Mutating a minibinder against a GAF domain-containing protein from Archangium gephyra

Target: MAHLRQAAQQAQLRRYGVLASLGQLALRGLSFSCFAREALAQLLEALELSQGTLVELLEEGHLRCAASFGVPLAPGQLVQPAAEGEWPAILATHSPLAQVFGEAAPVPLTPLVPGAQGLLVRLPGPSGEAVAVLALGVPLGRRCDADALSFLQAVALLLGSALLRERQLRTHRTGGTGSKPSSRTRPCSSA

Starting binder: MSEETRKRLEELEKEVGIKDLEKFYEENEDIAWIIDALAYGVAKDPKLAPYVKVILEEAIKQQ

This is the structural model for those sequences.
């Protein structure tokens, strides 16, 4: 059907537009919190999804929310990984790739998107360890095709890279009271 | 720039057909980490190349 092919083309054009936009934002030196919020919003919109959470993995095994949409978890909030499901594999695996779980069959997203199923994406650090996890709620009966998954992995790489930059800047910071890094990182314009 | 990073940039240039990526990397220290991460990703998963190409081409145009 011609309109189905047109809809598929429009979806892919939107994804390329998102990648172009996020590339520009990454170059403008936004803080990680600003970049993560914008990247997650555009990712959800492009995939026509409404629920998502990005958490970073802390040294003690806690998860800290970096950005969220459509869920009760707020930026800065701490949660624990689940003891079951995909979480043991996410935490134990060393891989340089942004691994996606739930592509064949949606996986539980607790605690990141409570009560939902969908996709979990493991973001790797420099040694291949997990440094962050992205959760996307996928409604029952909906699927992400191979192009959508590759798009997701590219966005995940940008997010992981922005997080690592933020961590490097934090270790560079001197004894001030919670100041953001200097002029190379723009504050968010929105409240 | 490390020898590892230089090799990855050369491979990325070939894979996505972008010229002068090493120069772009050197001229843009504040985003070098993104460029390195994208090059690393494509080296490990070539299916990412079309998407990384879009990101890098837009970044170079905004230079």
């Amino acid at each position: 059907m011609a309109h189905l092919r047109q809809a598929a083309q429009q979806a892919q054009l939107r994804r390329y537009g998102v990648l172009a936009s996020l590339g520009q934002l990454a170059l403008r030196g936004l803080s990680f919190s600003c970049f993560a919020r914008e990247a997650l919003a555009q990712l959800l919109e492009a995939l026509e999804l409404s629920q998502g959470t990005l958490v970073e993995l802390l040294e003690e095994g806690h998860l800290r929310c970096a950005a969220s949409f459509g869920v009760p978890l707020a930026p800065g909030q701490l949660v624990q990984p689940a003891a079951e499901g995909e979480w043991p594999a996410i935490l134990a695996t060393h891989s340089p790739l942004a691994q996606v779980f739930g592509e064949a069959a949606p996986v539980p997203l607790t605690p990141l998107v409570p009560g939902a199923q969908g996709l979990l994406v493991r973001l790797p650090g420099p040694s291949g360890e997990a440094v962050a996890v992205l959760a996307l709620g996928v409604p029952l009966g909906r699927r992400c095709d191979a192009d959508a998954l590759s798009f997701l992995q590219a966005v995940a790489l940008l997010l992981g890279s922005a997080l690592l930059r933020e961590r490097q800047l934090r270790t560079h910071r001197t004894g001030g009271t919670g100041s953001k890094p200097s002029s190379r990182t723009r504050p968010c314009s929105s409240a | 720039m490390s020898e590892e990073t230089r090799k990855r940039l050369e491979e990325l240039e070939k894979e996505v057909g972008i010229k002068d990526l090493e120069k772009f990397y050197e001229e843009n220290e504040d985003i070098a980490w993104i460029i390195d991460a994208l090059a690393y990703g494509v080296a490990k998963d070539p299916k990412l190349a079309p998407y990384v190409k879009v990101i890098l081409e837009e970044a170079i145009k905004q230079q």

All structures here are computed, so every effect on binding is a prediction rather than a measurement.

1. Would the binder mutation Y51F be predicted to engage the target better than the template, the best design so far? Result: No, the template is predicted to bind better. Y51, in binder helix 4, packs against target Y16, L19, S150, F151 and A154, and hydrogen-bonds to Q12 and the backbone of D147. Phenylalanine keeps the ring but lacks the hydroxyl, and the design has no reliable pose. The hydroxyl's hydrogen bonding probably helps seat the ring.

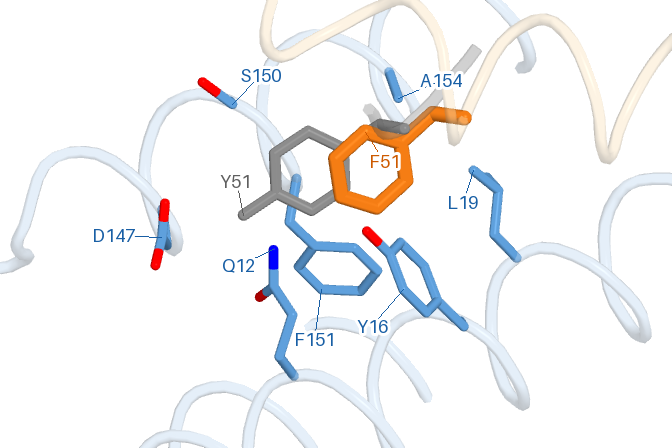
Y51F beside target Q12, Y16, L19, D147, S150, F151 and A154, with the old side chain gray, the new one orange and target residues blue. In every panel, a dashed line is a polar contact in that particular model; a bond that most other predictions lack is treated as absent in the text.

2. Is L38E predicted to be a help, a hindrance or neither for binding? Result: A large hindrance. L38, in binder helix 3, rests against target L157 and L158, whereas the glutamate design cannot be placed with confidence. Two leucines offer a carboxylate no partner, so burying a charge there is probably costly.

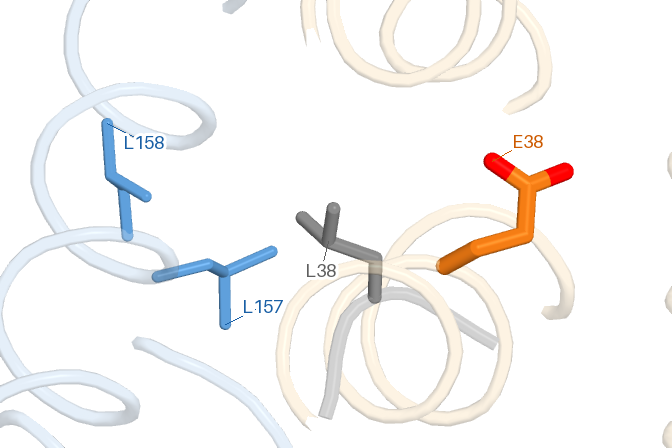
L38E with target L157 and L158.

3. Should Y51T be expected to leave binding intact, or change it? Result: Change it, much for the worse, and the pose becomes uncertain. Threonine has a hydroxyl, but is probably too short to reach target Q12 or D147. It also lacks the ring that lies among Y16, L19 and F151.

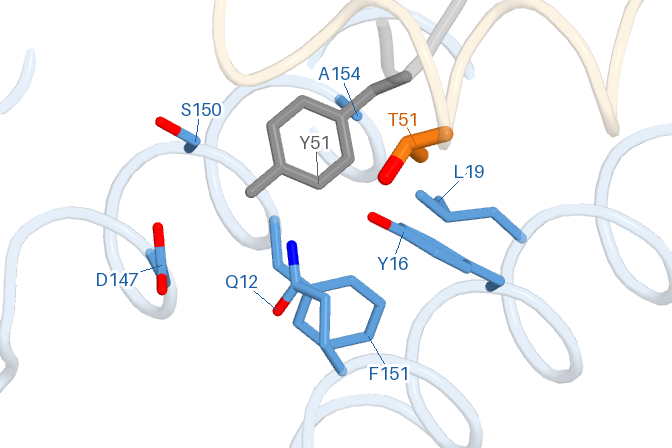
Y51T among target Q12, Y16, L19, D147, S150, F151 and A154.

4. Would E58F be preferred over the template in predicted binding? Result: No, the template is far ahead. E58, in binder helix 4, lies against target A20 and hydrogen-bonds to Q24. No dependable pose emerges with phenylalanine, which cannot make that bond and may be too bulky for the site.

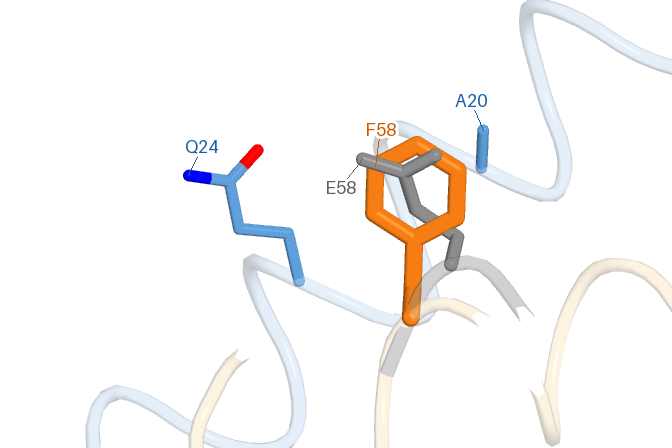
E58F with target A20 and Q24.

5. What is the predicted verdict on L48A: help, hindrance or neither? Result: A hindrance. L48, in binder helix 4, packs against target Q153, and with alanine the binder's placement is in doubt. Leucine can cover the nonpolar part of a glutamine side chain, which a lone methyl group probably cannot.

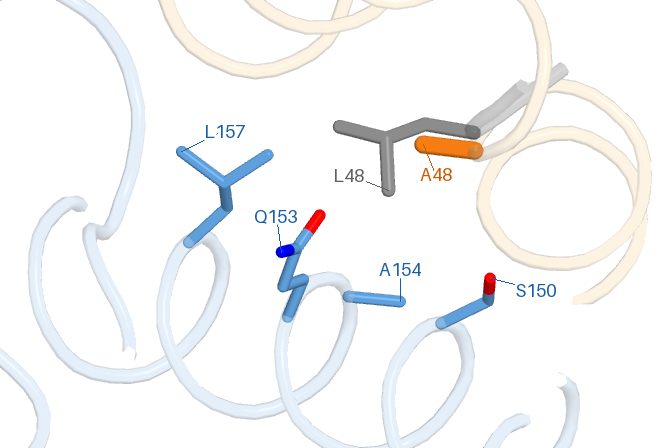
L48A near target S150, Q153, A154 and L157.

6. Is Y40F expected to preserve binding or alter it? Result: Alter it, for the better. Y40, in binder helix 3, packs against target P96, while F40 shows no consistent target contact in this comparison, so the contacts do not explain the gain. The hydroxyl has no hydrogen bond to the target to lose, which may make it dispensable. Y40F is carried forward as the new template.

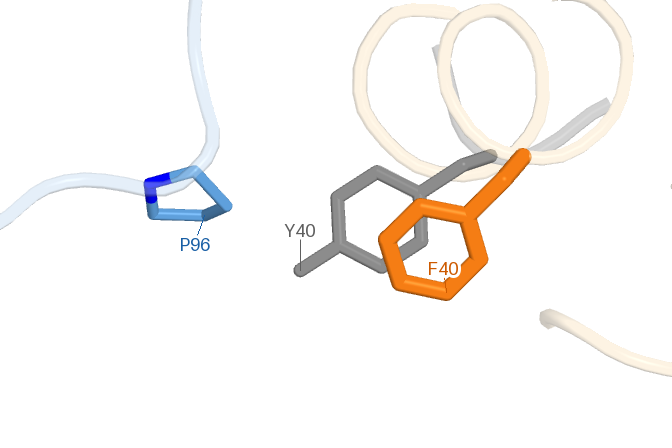
Y40F with target P96.

7. Would E58L be predicted to engage the target better than the new template? Result: No, the template does far better. Here binder E58 touches target A20 and G23 and hydrogen-bonds to Q24. Leucine is smaller than phenylalanine yet also leaves the pose unsettled, suggesting that the loss of the polar tip matters more than bulk.

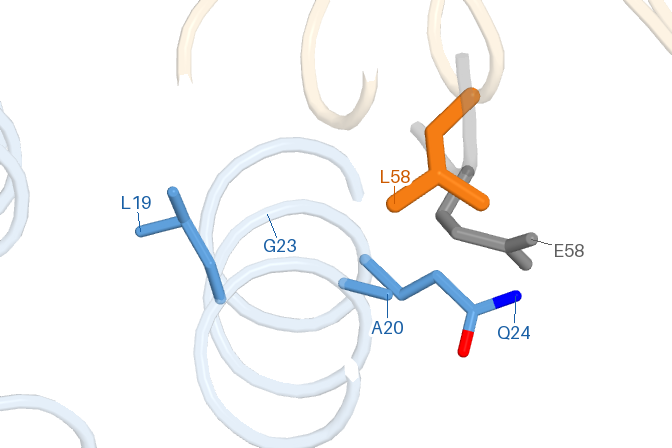
E58L near target L19, A20, G23 and Q24.

8. Does the prediction make Y51K a help, a hindrance or neither? Result: A severe hindrance, with no trustworthy pose. Lysine is long and can donate hydrogen bonds, but its flexible, charged side chain seems a poor substitute for a flat ring against target Y16, L19 and F151.

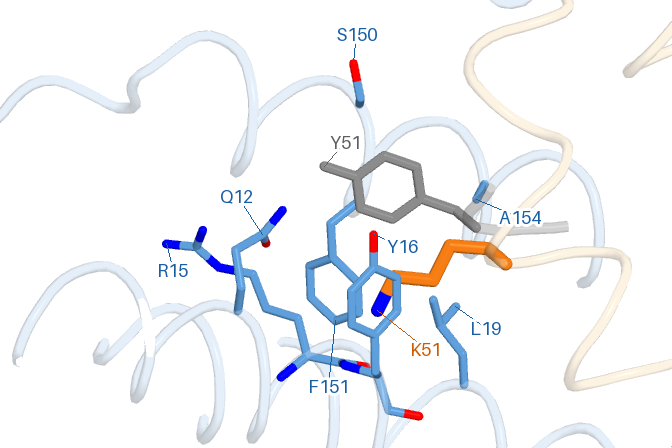
Y51K, laid onto the template's pose, among target Q12, R15, Y16, L19, S150, F151 and A154.

9. Should binding be expected to stay the same with E58I, or shift? Result: Shift, sharply for the worse. Binder E58 meets target A20, G23 and Q24, but the isoleucine design has no clear placement. Like the other nonpolar replacements, it cannot hydrogen-bond to Q24, and branching near the backbone may add crowding.

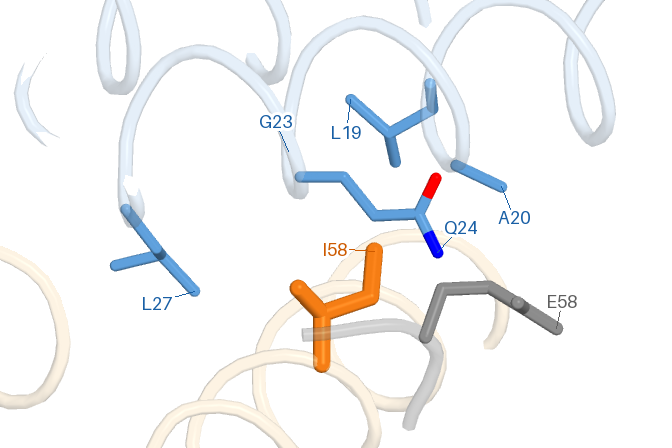
E58I near target L19, A20, G23, Q24 and L27.

10. Would Q63E be favored over the template for predicted binding? Result: No, the template is strongly favored. Q63, the binder's last residue, sits in a loop and only grazes target L27, yet glutamate leaves the pose unreliable. So faint a contact does not account for the loss, though added negative charge may play a part.

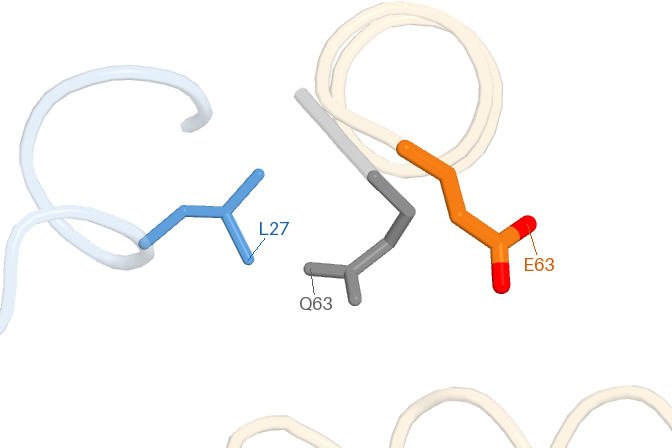
Q63E with target L27.

11. Is L48H likely to help, hinder or do neither in the computed complex? Result: Hinder, and greatly. In this template binder L48 packs against target S150 and Q153, while histidine yields no convincing pose. Although both neighbors are polar, a rigid polar ring apparently fits them less well than leucine does.

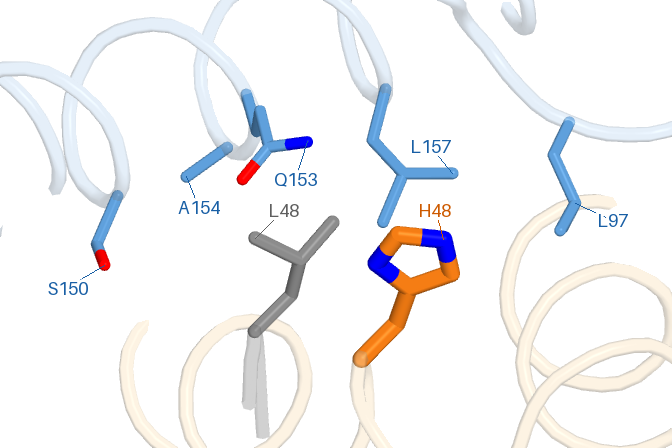
L48H near target L97, S150, Q153, A154 and L157.

12. Should E58Q be expected to leave binding intact, or change it? Result: Change it, much for the worse. Binder Q58 still touches target Q24, but the hydrogen bond and the contacts with A20 and G23 are gone. Elsewhere, binder L48 gains target A154 and binder V54 loses target L19. Since glutamine nearly matches glutamate in shape, the carboxylate itself appears to matter.

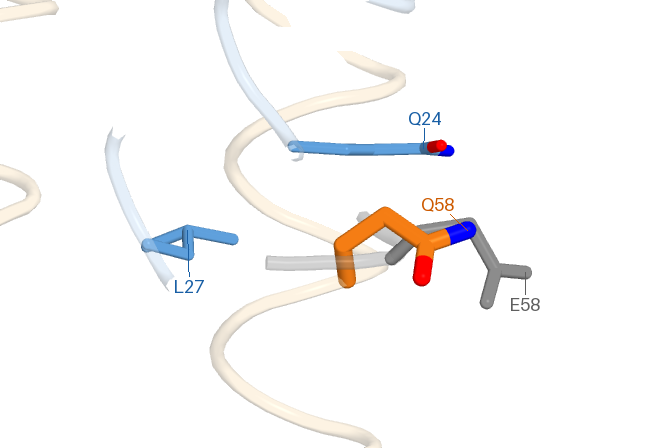
E58Q with target Q24 and L27, the template laid onto the new pose.

13. Would K47S be predicted to outdo the template at engaging the target? Result: No, the template is predicted to bind better. Both lysine and serine at this position in binder helix 4 merely brush target S150, so the contacts leave the decline unexplained. Serine's weaker tendency to form helices is one possible cause.

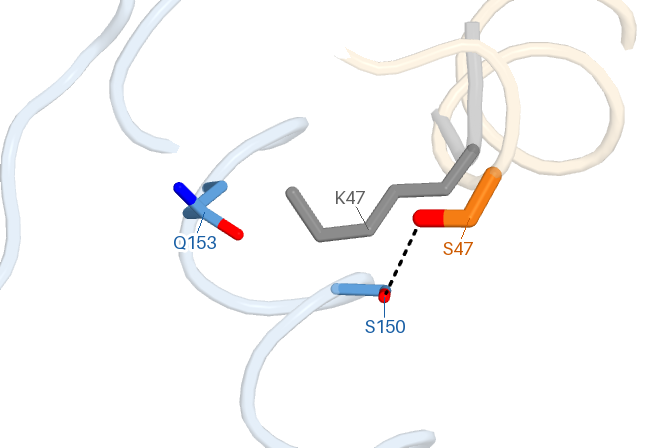
K47S near target S150 and Q153.

14. What is the computed verdict on L48I: help, hindrance or neither? Result: A major hindrance. Binder L48 fits against target S150 and Q153, but its isomer gives no secure pose. Isoleucine is similarly hydrophobic and branches closer to the backbone. Taken with alanine and histidine, this suggests that the site depends on leucine's particular shape.

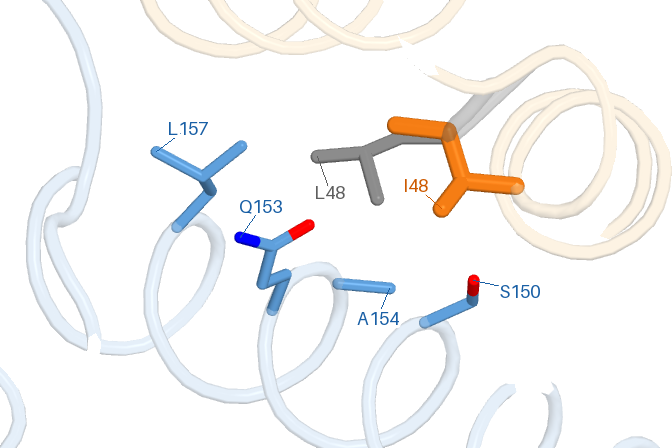
L48I near target S150, Q153, A154 and L157.

15. Is Y51V expected to preserve binding or alter it? Result: Alter it, greatly for the worse, leaving the placement doubtful. Valine has neither a hydroxyl for target Q12 and D147 nor a ring to span Y16, L19 and F151. Phenylalanine costs less than threonine, lysine or valine, which suggests that ring and hydroxyl both contribute.

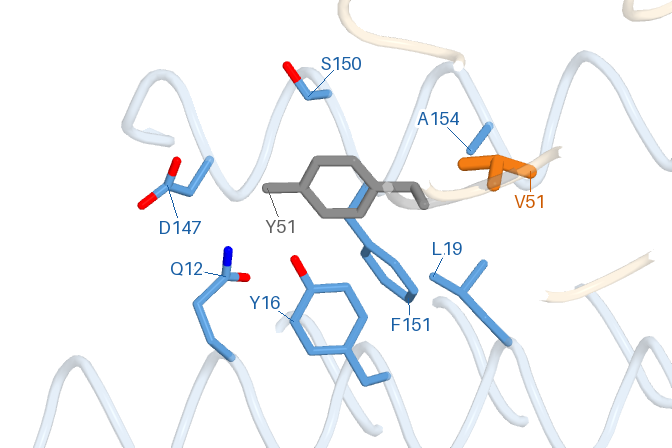
Y51V, laid onto the template's pose, among target Q12, Y16, L19, D147, S150, F151 and A154.

16. Would I34R be preferred over the template in predicted binding? Result: No, the template leads by a wide margin. I34, in binder helix 3, packs against target L27 in this template, and the arginine design cannot be positioned reliably. A long, charged side chain is probably ill suited to this hydrophobic contact.

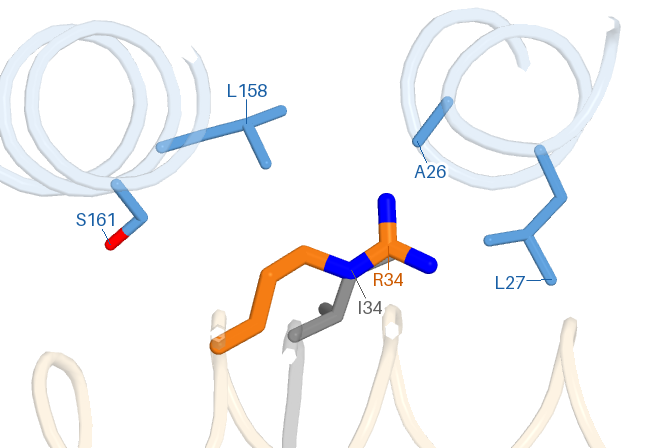
I34R, laid onto the template's pose, near target A26, L27, L158 and S161.

17. Is Q63D predicted to be a help, a hindrance or neither? Result: A large hindrance. Binder Q63 makes only glancing contact with target L27, and aspartate leaves the pose unresolved. The contacts again offer little explanation, but two acidic replacements with similar outcomes hint that extra negative charge is unwelcome at this end.

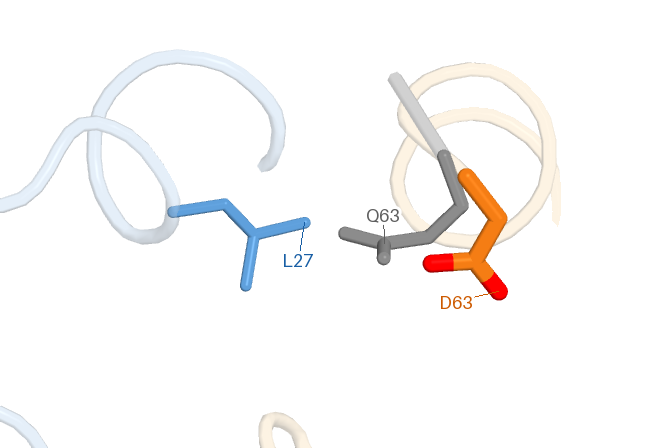
Q63D with target L27.

18. Should I34L be expected to leave binding intact, or change it? Result: Change it, much for the better. Binder L34 packs against target L27 just as I34 does, and binder L38 loses its contact with target L157, so the contacts do not explain the gain. Leucine keeps the position hydrophobic, and may fit more comfortably or stabilize helix 3. I34L is carried forward.

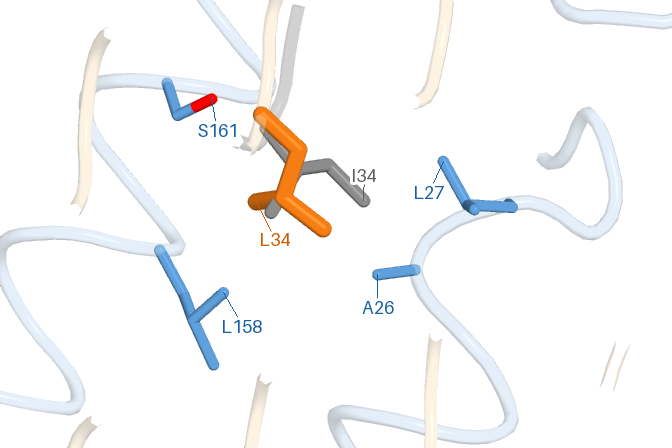
I34L near target A26, L27, L158 and S161.

The best design overall is Y40F+I34L, which has a confidently modeled interface and is predicted to bind far better than the starting binder.

Final binder: MSEETRKRLEELEKEVGIKDLEKFYEENEDIAWLIDALAFGVAKDPKLAPYVKVILEEAIKQQ

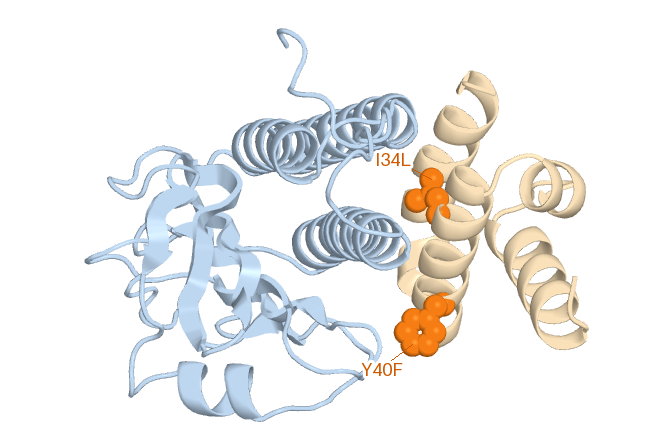
The final complex, with the target pale blue, the binder pale orange and the side chains of Y40F+I34L as orange spheres.

The predictions favor an interface carried by binder helices 3 and 4. In helix 4, they favor tyrosine at 51, its ring against target Y16, L19 and F151 and its hydrogen bonds to Q12 and the D147 backbone. Position 48 does best with leucine, against target Q153. Position 58 does best with glutamate, although the final model shows it packing on target A20 without the earlier hydrogen bond to Q24.

In helix 3, the predictions favor hydrophobic side chains: leucine at 34 against target L27, leucine retained at 38, and phenylalanine at 40, which does touch target P96 in the final model. Other binder residues extend the interface but are untested, among them I31 on target L27, W33 on S161 and R165, V54 on Y16 and A20, and I55 on L19 and L158.

The predictions argue against arginine at 34, glutamate at 38, serine at 47, acidic residues at 63, and every replacement tried at 48, 51 and 58. Even similar side chains need checking site by site: removing a tyrosine hydroxyl is predicted to help at 40 but hurt at 51, while leucine is favored over isoleucine at both 34 and 48.